# Side-chain edits in a minibinder against an antibiotic biosynthesis monooxygenase

The target was an antibiotic biosynthesis monooxygenase from Actinomycetota.

Target sequence: MPSVVKINVLTVPAEQRETLEKRFASRAGVVENSDGFEWFELLRPVDGTDNYLVYTRWRDEAAFQAWMEGPMKQAHQGGGDRPRPAASDSSVWTFEVLQQTGPKTDS

Starting binder sequence: SEREAELFVQLILSMNPEQIYFMAAFIIPFFEDLVRDPSVSKEKTRELIRRVINNPNTPEGLRERARRILASV

Here is the predicted structure of the unmutated complex.
Amino acid sequence: MPSVVKINVLTVPAEQRETLEKRFASRAGVVENSDGFEWFELLRPVDGTDNYLVYTRWRDEAAFQAWMEGPMKQAHQGGGDRPRPAASDSSVWTFEVLQQTGPKTDS
Amino acid sequence: SEREAELFVQLILSMNPEQIYFMAAFIIPFFEDLVRDPSVSKEKTRELIRRVINNPNTPEGLRERARRILASV
Repeated sequence: MPSVVKINVLTVPAEQRETLEKRFASRAGVVENSDGFEWFELLRPVDGTDNYLVYTRWRDEAAFQAWMEGPMKQAHQGGGDRPRPAASDSSVWTFEVLQQTGPKTDS
Repeated sequence: SEREAELFVQLILSMNPEQIYFMAAFIIPFFEDLVRDPSVSKEKTRELIRRVINNPNTPEGLRERARRILASV
């Protein structure tokens, strides 16, 4: 089953860039302890886009949803709280991983 | 610092609801850190938390959790 990638696409004014980067650096450990977490990257734009990407990868959609809801300690209280994007204008992008290749690992 | 806290809140306030919902895992610890930060006055901490609570884009679950943190200040 393919892993799911969720990317929060942030337009960050230049004067706020350092603050954003410090905030993520101080809290990186929190996301990696979630069940089903696979990978996290904060990507600073260099060329081709002006947007930061908060890249996360999860075993499945359910793992992502549990992570999103966990900080609010909700049992069943999803009553329309999750925002629904407009058809073509989502600021959080979703992908399925079709191919993934890394360097050889010594396990 | 109060400046760094203000800048991060400004960033939060620029996000749409979907983005804020995604970021809740970072926003809540930020508020908890802010409450404990001696370089930020309690008055400023309350102001910053209230701005996020009052933001129409803030998801209700985050708003509720932020209210609890505010009450501890």

All structures and binding outcomes below were predicted, with no experimental measurements behind them.

## 1. Positions 13 and 21

The first candidate carried valine in place of Leu13 and glutamate in place of Tyr21, and the pair was predicted to be tolerated, without benefit. Binder position 13 never steadily engaged the target. Glu21 kept the tyrosine's contacts with target Met68 and Met72, lost Pro83 and formed a salt bridge with Arg82, perhaps compensating for the missing ring. The starting binder remained the parent sequence.

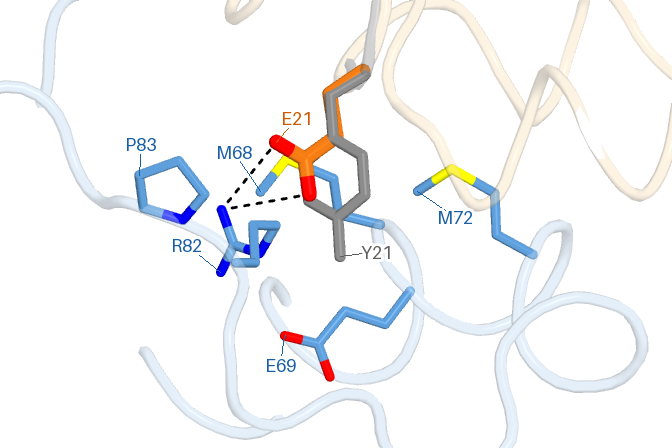
Glutamate (orange) in place of binder Tyr21 (gray), with target Met68, Met72, Arg82 and Pro83 in blue. These views use one predicted model apiece and draw its polar contacts as dashes; the text goes by what most predictions agree on, which may be fewer bonds.

## 2. Position 22

With tryptophan in place of Phe22, in its second helix, the binder underperformed in silico. The phenylalanine had nestled among target Lys6, Asn8, Val54, Phe64, Trp67, Met68 and Val92. Tryptophan reached Thr56 but lost Lys6, Trp67 and Met68, while binder Met15 parted from target Leu10. The larger ring apparently fitted poorly in this context.

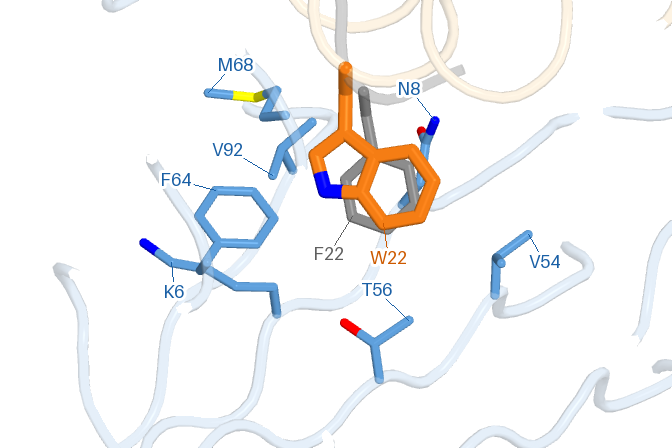
Tryptophan in place of binder Phe22, with target Lys6, Asn8, Val54, Thr56 and Phe64.

## 3. Position 19

Phenylalanine in place of Gln19 was predicted to be severely damaging. The binder's glutamine had hydrogen-bonded to Asn8 and the backbone of Val9 on a target strand. The candidate could not be reliably positioned, plausibly because a phenyl ring cannot supply an amide's hydrogen bonds.

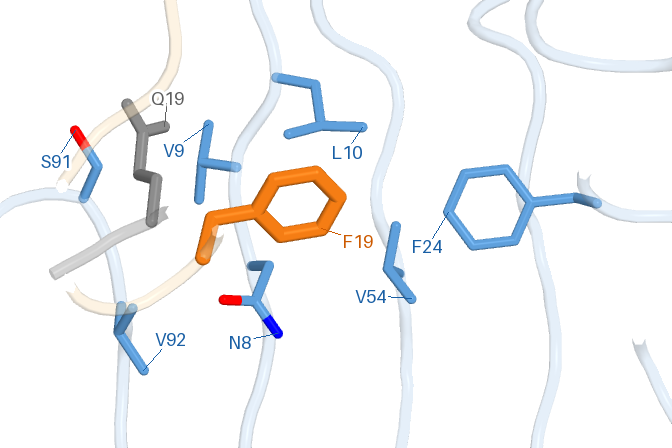
Phenylalanine in place of binder Gln19, with target Asn8, Val9 and Ser91.

## 4. Positions 24, 29 and 60

This candidate combined tryptophan in place of both Ala24 and Pro29 with arginine in place of Glu60. It was a poorer predicted binder. Trp24 rested against target Pro71 and Met72, which alanine had only grazed, Trp29 added target Val30 to the existing Arg27 contact, and Arg60 paired with target Asp81. However, binder Phe22 and Phe26 both lost target Trp67, suggesting that added bulk disturbed the central aromatic packing.

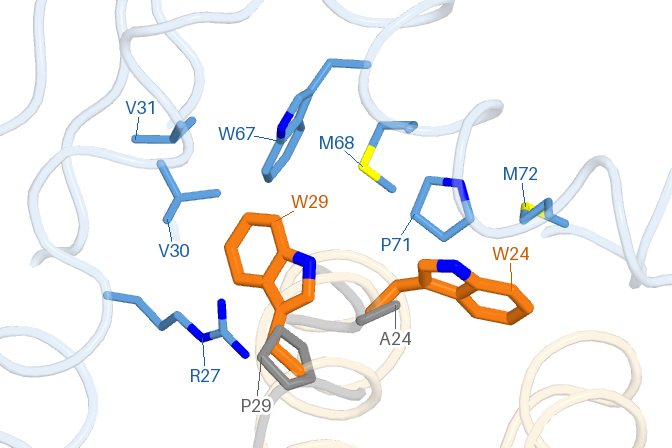
Tryptophan in place of binder Pro29 and Ala24, with target Arg27, Val30, Pro71 and Met72.

## 5. Positions 11 and 21

Arginine in place of Leu11, with phenylalanine in place of Tyr21, was expected to reduce affinity sharply. No dependable complex emerged. Leu11, in the binder's first helix, had lain against target Val12 and Leu20. Since position 21 had already accepted glutamate, a charge in this hydrophobic patch seemed the likelier cause, although neither edit was isolated.

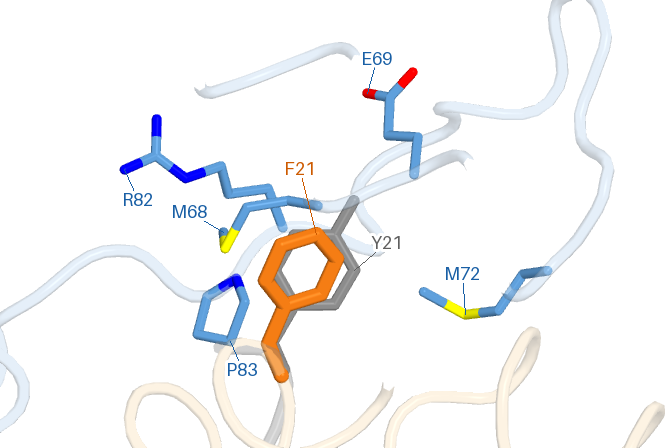
Phenylalanine in place of binder Tyr21, overlaid on the parent sequence's pose, with target Met68, Met72 and Arg82.

## 6. Positions 18, 19 and 22

For valine in place of Glu18, histidine in place of Gln19 and serine in place of Phe22, the predicted effect was strongly negative. The binding arrangement became uncertain. The original residues had supplied hydrogen bonds to target Asn8, Val9, Ser90 and Ser91, along with the ring beside Phe64, and disruption of any of these could have contributed.

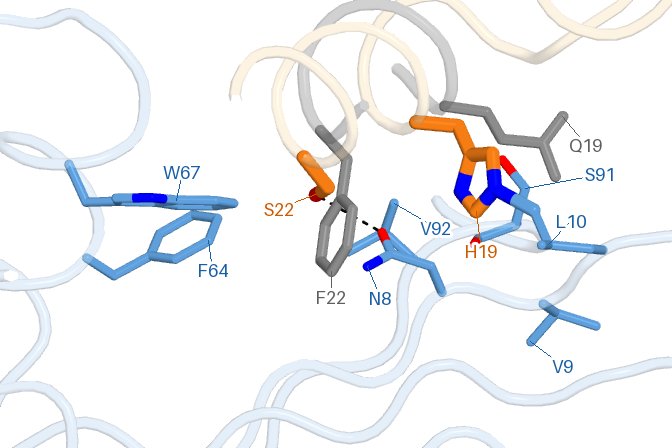
Serine in place of binder Phe22 and histidine in place of Gln19, with target Asn8, Val9, Phe64 and Trp67.

## 7. Position 8

Serine in place of Phe8 was neutral in silico and was not retained. The ring, on the binder's first helix, had covered target Thr19 and Arg23. Serine hydrogen-bonded to Arg23 instead, while binder Asp33 lost its salt bridge to that residue. The gains and losses may have roughly cancelled.

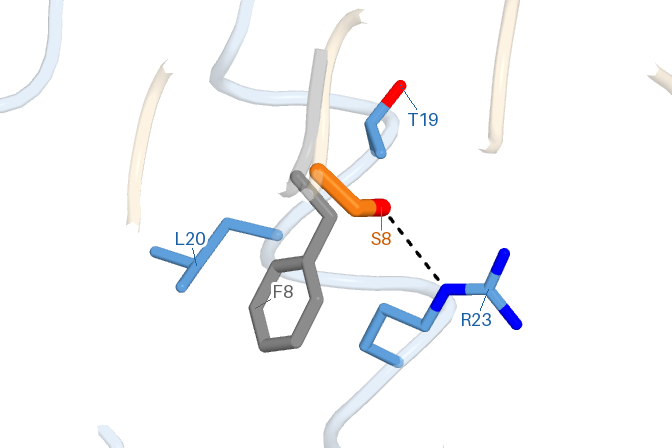
Serine in place of binder Phe8, with target Thr19, Leu20 and Arg23.

## 8. Position 29

The candidate with alanine in place of Pro29 outperformed the parent sequence in silico and replaced it. Alanine preserved the contact with target Arg27. Binder Phe26 shifted from target Arg27 to Val30, and binder Phe22 lost target Trp67 and Met68. These contacts did not explain the gain, though restoring a backbone amide hydrogen may have relaxed the second helix.

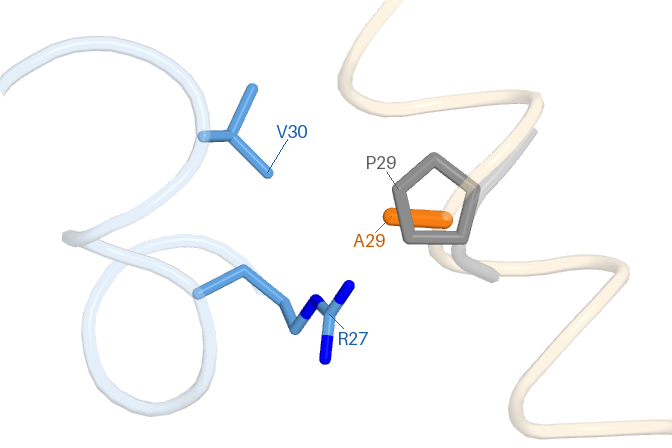
Alanine in place of binder Pro29, with target Arg27 and Val30.

## 9. Positions 11, 21 and 33

Proline in place of Leu11, glutamate in place of Tyr21 and tyrosine in place of Asp33 together gave a far poorer predicted binder. Pro11 met target Gln16 instead of Val12 and Leu20, Glu21 still touched target Met68 and Met72, and Tyr33 forfeited salt bridges to target Arg23 and Arg27. Lost hydrophobic packing, helix strain and lost charge pairing were all plausible causes.

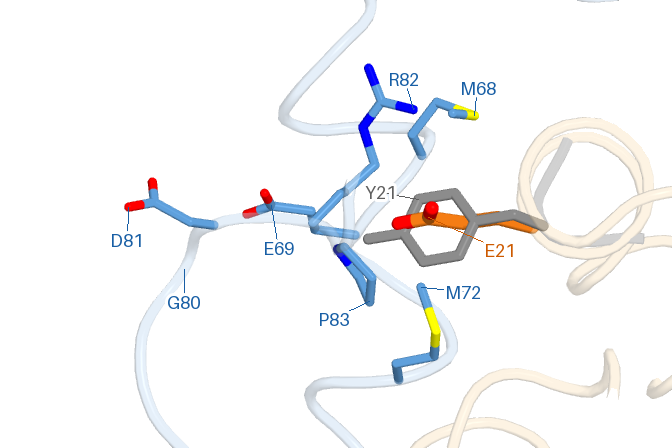
Glutamate in place of binder Tyr21, with target Met68, Glu69, Met72 and Arg82.

## 10. Positions 7 and 25

Glutamate in place of Leu7 and leucine in place of Ala25 were jointly expected to reduce affinity. Glu7 added a hydrogen bond to its target neighbour Thr19, and Leu25 extended beyond target Trp67 to Pro71. Meanwhile, binder Pro17 lost target Pro83, and binder Glu18 lost a hydrogen bond to the target's Val92 backbone, suggesting a displaced second helix.

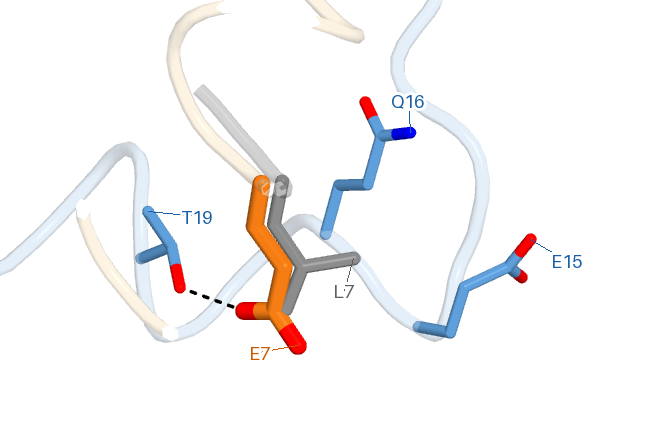
Glutamate in place of binder Leu7, with target Glu15, Gln16 and Thr19.

## 11. Position 22

Tryptophan in place of Phe22, now alongside Ala29, was predicted to be advantageous and entered the parent sequence. The indole kept the phenylalanine's contacts with target Lys6, Asn8, Val54, Phe64 and Val92 and added Ile7, Thr56 and Trp67. Only binder position 29 distinguished this candidate from candidate 2, so the alanine probably let the helix seat the larger ring more favorably.

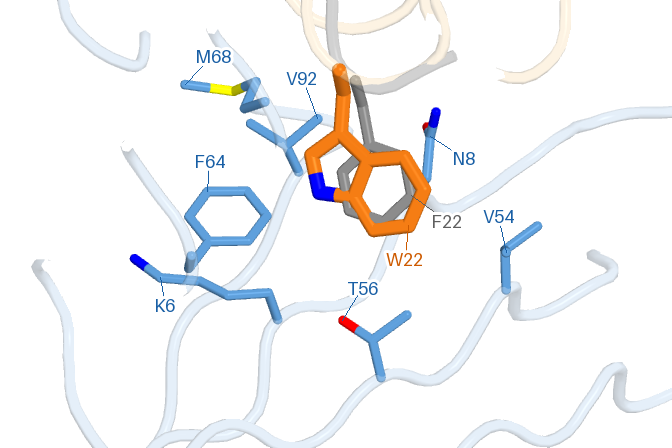
Tryptophan in place of binder Phe22, with target Lys6, Val54, Thr56, Phe64 and Val92.

## 12. Position 25

With proline in place of Ala25, the candidate underperformed by a wide margin in silico. Proline added target Met68 and Pro71 to the alanine's Trp67 contact, but binder Trp22 lost target Val54, Thr56 and Trp67. A distortion of the helix may have drawn the indole partly out of its pocket.

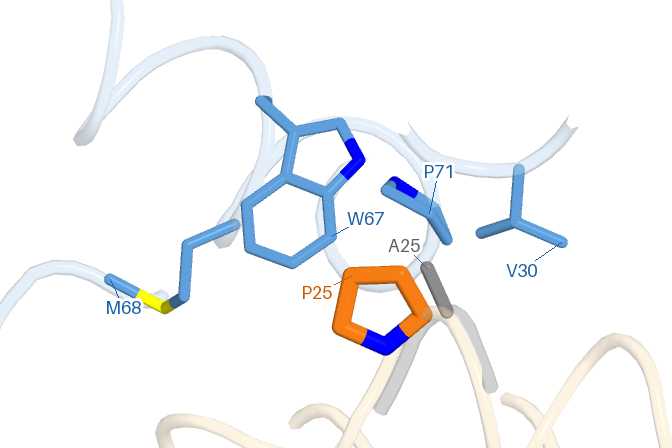
Proline in place of binder Ala25, with target Trp67, Met68 and Pro71.

## 13. Positions 21 and 59

Tryptophan in place of Tyr21 and lysine in place of Pro59 had a negative predicted effect. Trp21 held target Met68 and Met72 but gave up Glu69, Asp81, Arg82 and Pro83. Lys59, in a binder loop, lost target Met72 and only brushed Arg82. Reduced packing was a possible cause, but could not be assigned to either edit.

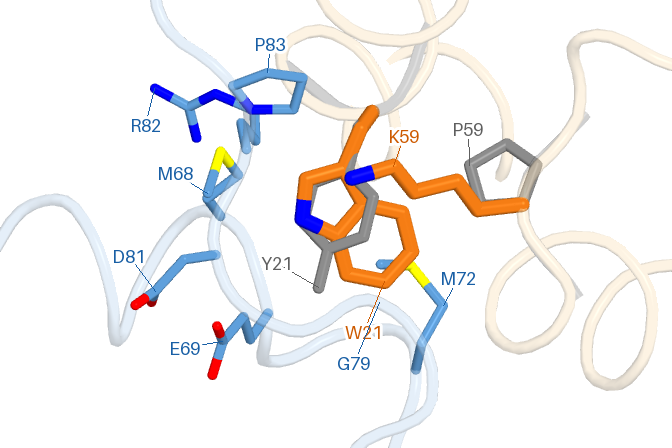
Tryptophan in place of binder Tyr21 and lysine in place of Pro59, with target Met68, Met72 and Arg82.

## 14. Positions 11, 15 and 21

Isoleucine in place of Leu11, with leucine in place of both Met15 and Tyr21, left predicted binding about level, and the parent sequence stood. Ile11 kept target Leu20 and exchanged Val12 for Gln16, Leu15 scarcely reached target Leu10, and Leu21 retained only target Met68 and Met72. Preserving hydrophobic character seemed sufficient, which cast doubt on lost contacts as the whole explanation for candidate 13.

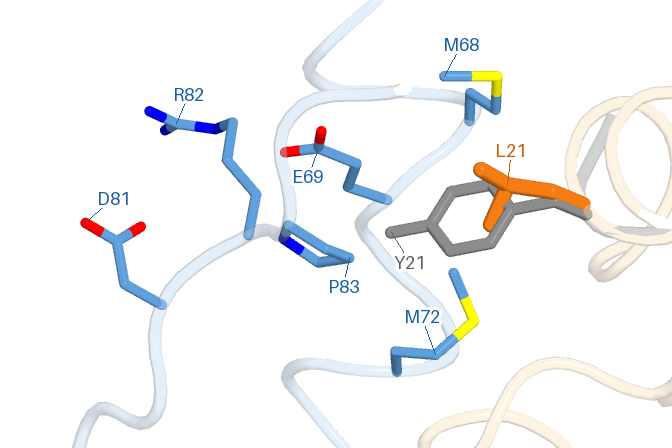
Leucine in place of binder Tyr21, with target Met68, Glu69, Met72 and Pro83.

## 15. Position 68

Glutamate in place of Arg68, in the binder's fourth helix, was predicted to be damaging. Arginine had only skimmed target Gln74 and Ala75, whereas glutamate formed a salt bridge with target Lys73. The contacts did not account for the decline.

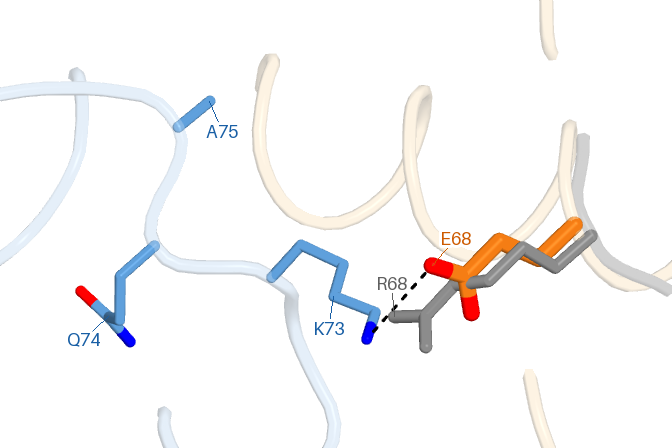
Glutamate in place of binder Arg68, with target Lys73, Gln74 and Ala75.

## 16. Positions 18, 21 and 25

Serine in place of Glu18, arginine in place of Tyr21 and proline in place of Ala25 were together expected to enhance affinity, and all were carried forward. Ser18 kept target Val92 but lost Pro85 and the hydrogen bond to Ser90. Arg21 traded the tyrosine's broad packing for a salt bridge with target Glu69, while staying against Met68.

Pro25 met target Trp67, Met68 and Pro71, as in candidate 12, but this time binder Trp22 kept its contacts. One or both accompanying edits apparently allowed the helix to accommodate proline.

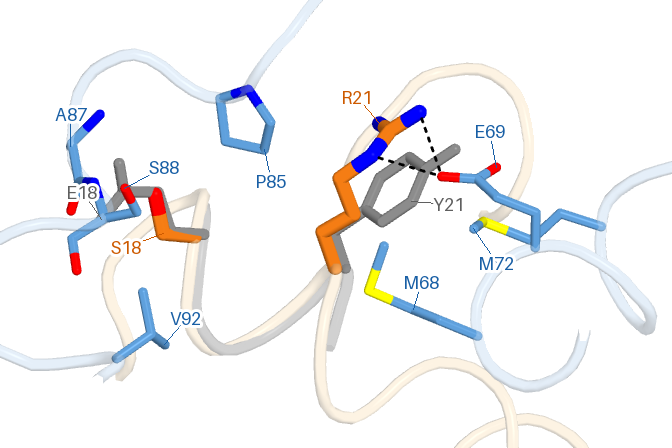
Arginine in place of binder Tyr21 and serine in place of Glu18, with target Met68, Glu69, Pro85 and Val92.

## 17. Positions 64 and 68

Aspartate in place of Glu64 and glutamate in place of Arg68 yielded a better predicted binder, and both edits were kept. Previously almost disengaged, these positions converged on Lys73 in a target loop: Asp64 lay against it and Glu68 formed a salt bridge. Binder Arg65 also touched the lysine, and binder Gly61 made a backbone hydrogen bond with it. Because the salt bridge had not sufficed in candidate 15, the gain probably depended on Asp64, the edits inherited from candidate 16, or both.

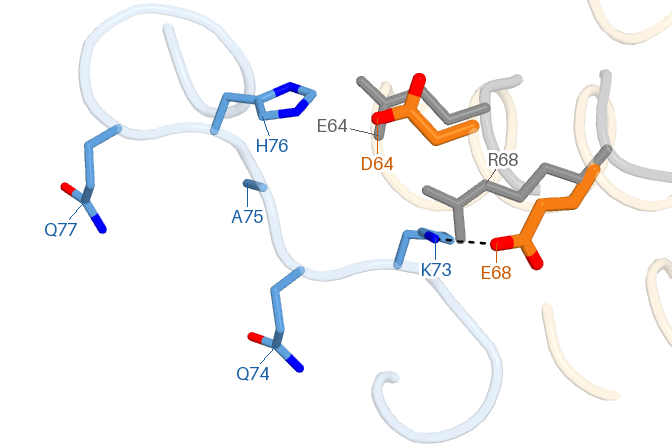
Glutamate in place of binder Arg68 and aspartate in place of Glu64, with target Lys73, Gln74 and Ala75.

## The resulting design and the target's preferences

Candidate 17 was the best design overall and far outperformed the starting binder in silico, with a confidently modelled interface.

Final binder sequence: SEREAELFVQLILSMNPSQIRWMAPFIIAFFEDLVRDPSVSKEKTRELIRRVINNPNTPEGLRDRAREILASV

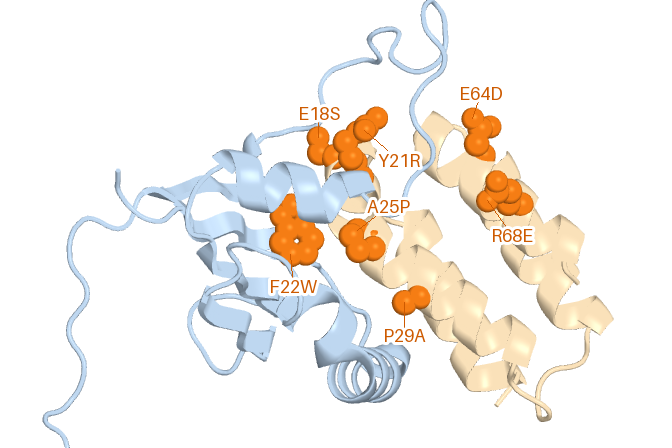
The final complex, with the target in pale blue, the binder in pale orange and side chains differing from the start as orange spheres.

The predictions favored an interface centred on the binder's second helix. Gln19 offered an amide to the target strand at Asn8 and Val9, while a large aromatic at position 22 filled the pocket lined by target Val54, Thr56, Phe64 and Trp67. Tryptophan was preferred there only once alanine occupied position 29. Hydrophobic side chains suited binder position 11, facing target Leu20, and position 15, near target Leu10. Binder Met23 and Phe26 covered target Phe24, although neither was varied.

Around this core, the favored design paired complementary charges: binder Arg21 with target Glu69, Asp33 with target Arg23 and Arg27, and Glu68 with target Lys73. The new pairs were favored within combinations, Arg21 with Ser18 and Pro25, and Glu68 with Asp64.

The predictions argued against an aromatic ring at binder position 19 and, with less certainty because edits were combined, against arginine or proline at 11, a small polar residue at 22, and bulky side chains at 24, 25 and 29. Proline at 25 and glutamate at 68 were each disfavored as lone edits. Above all, added peripheral contacts brought no predicted benefit when the ring at position 22 lost part of its pocket in exchange for extra bulk nearby.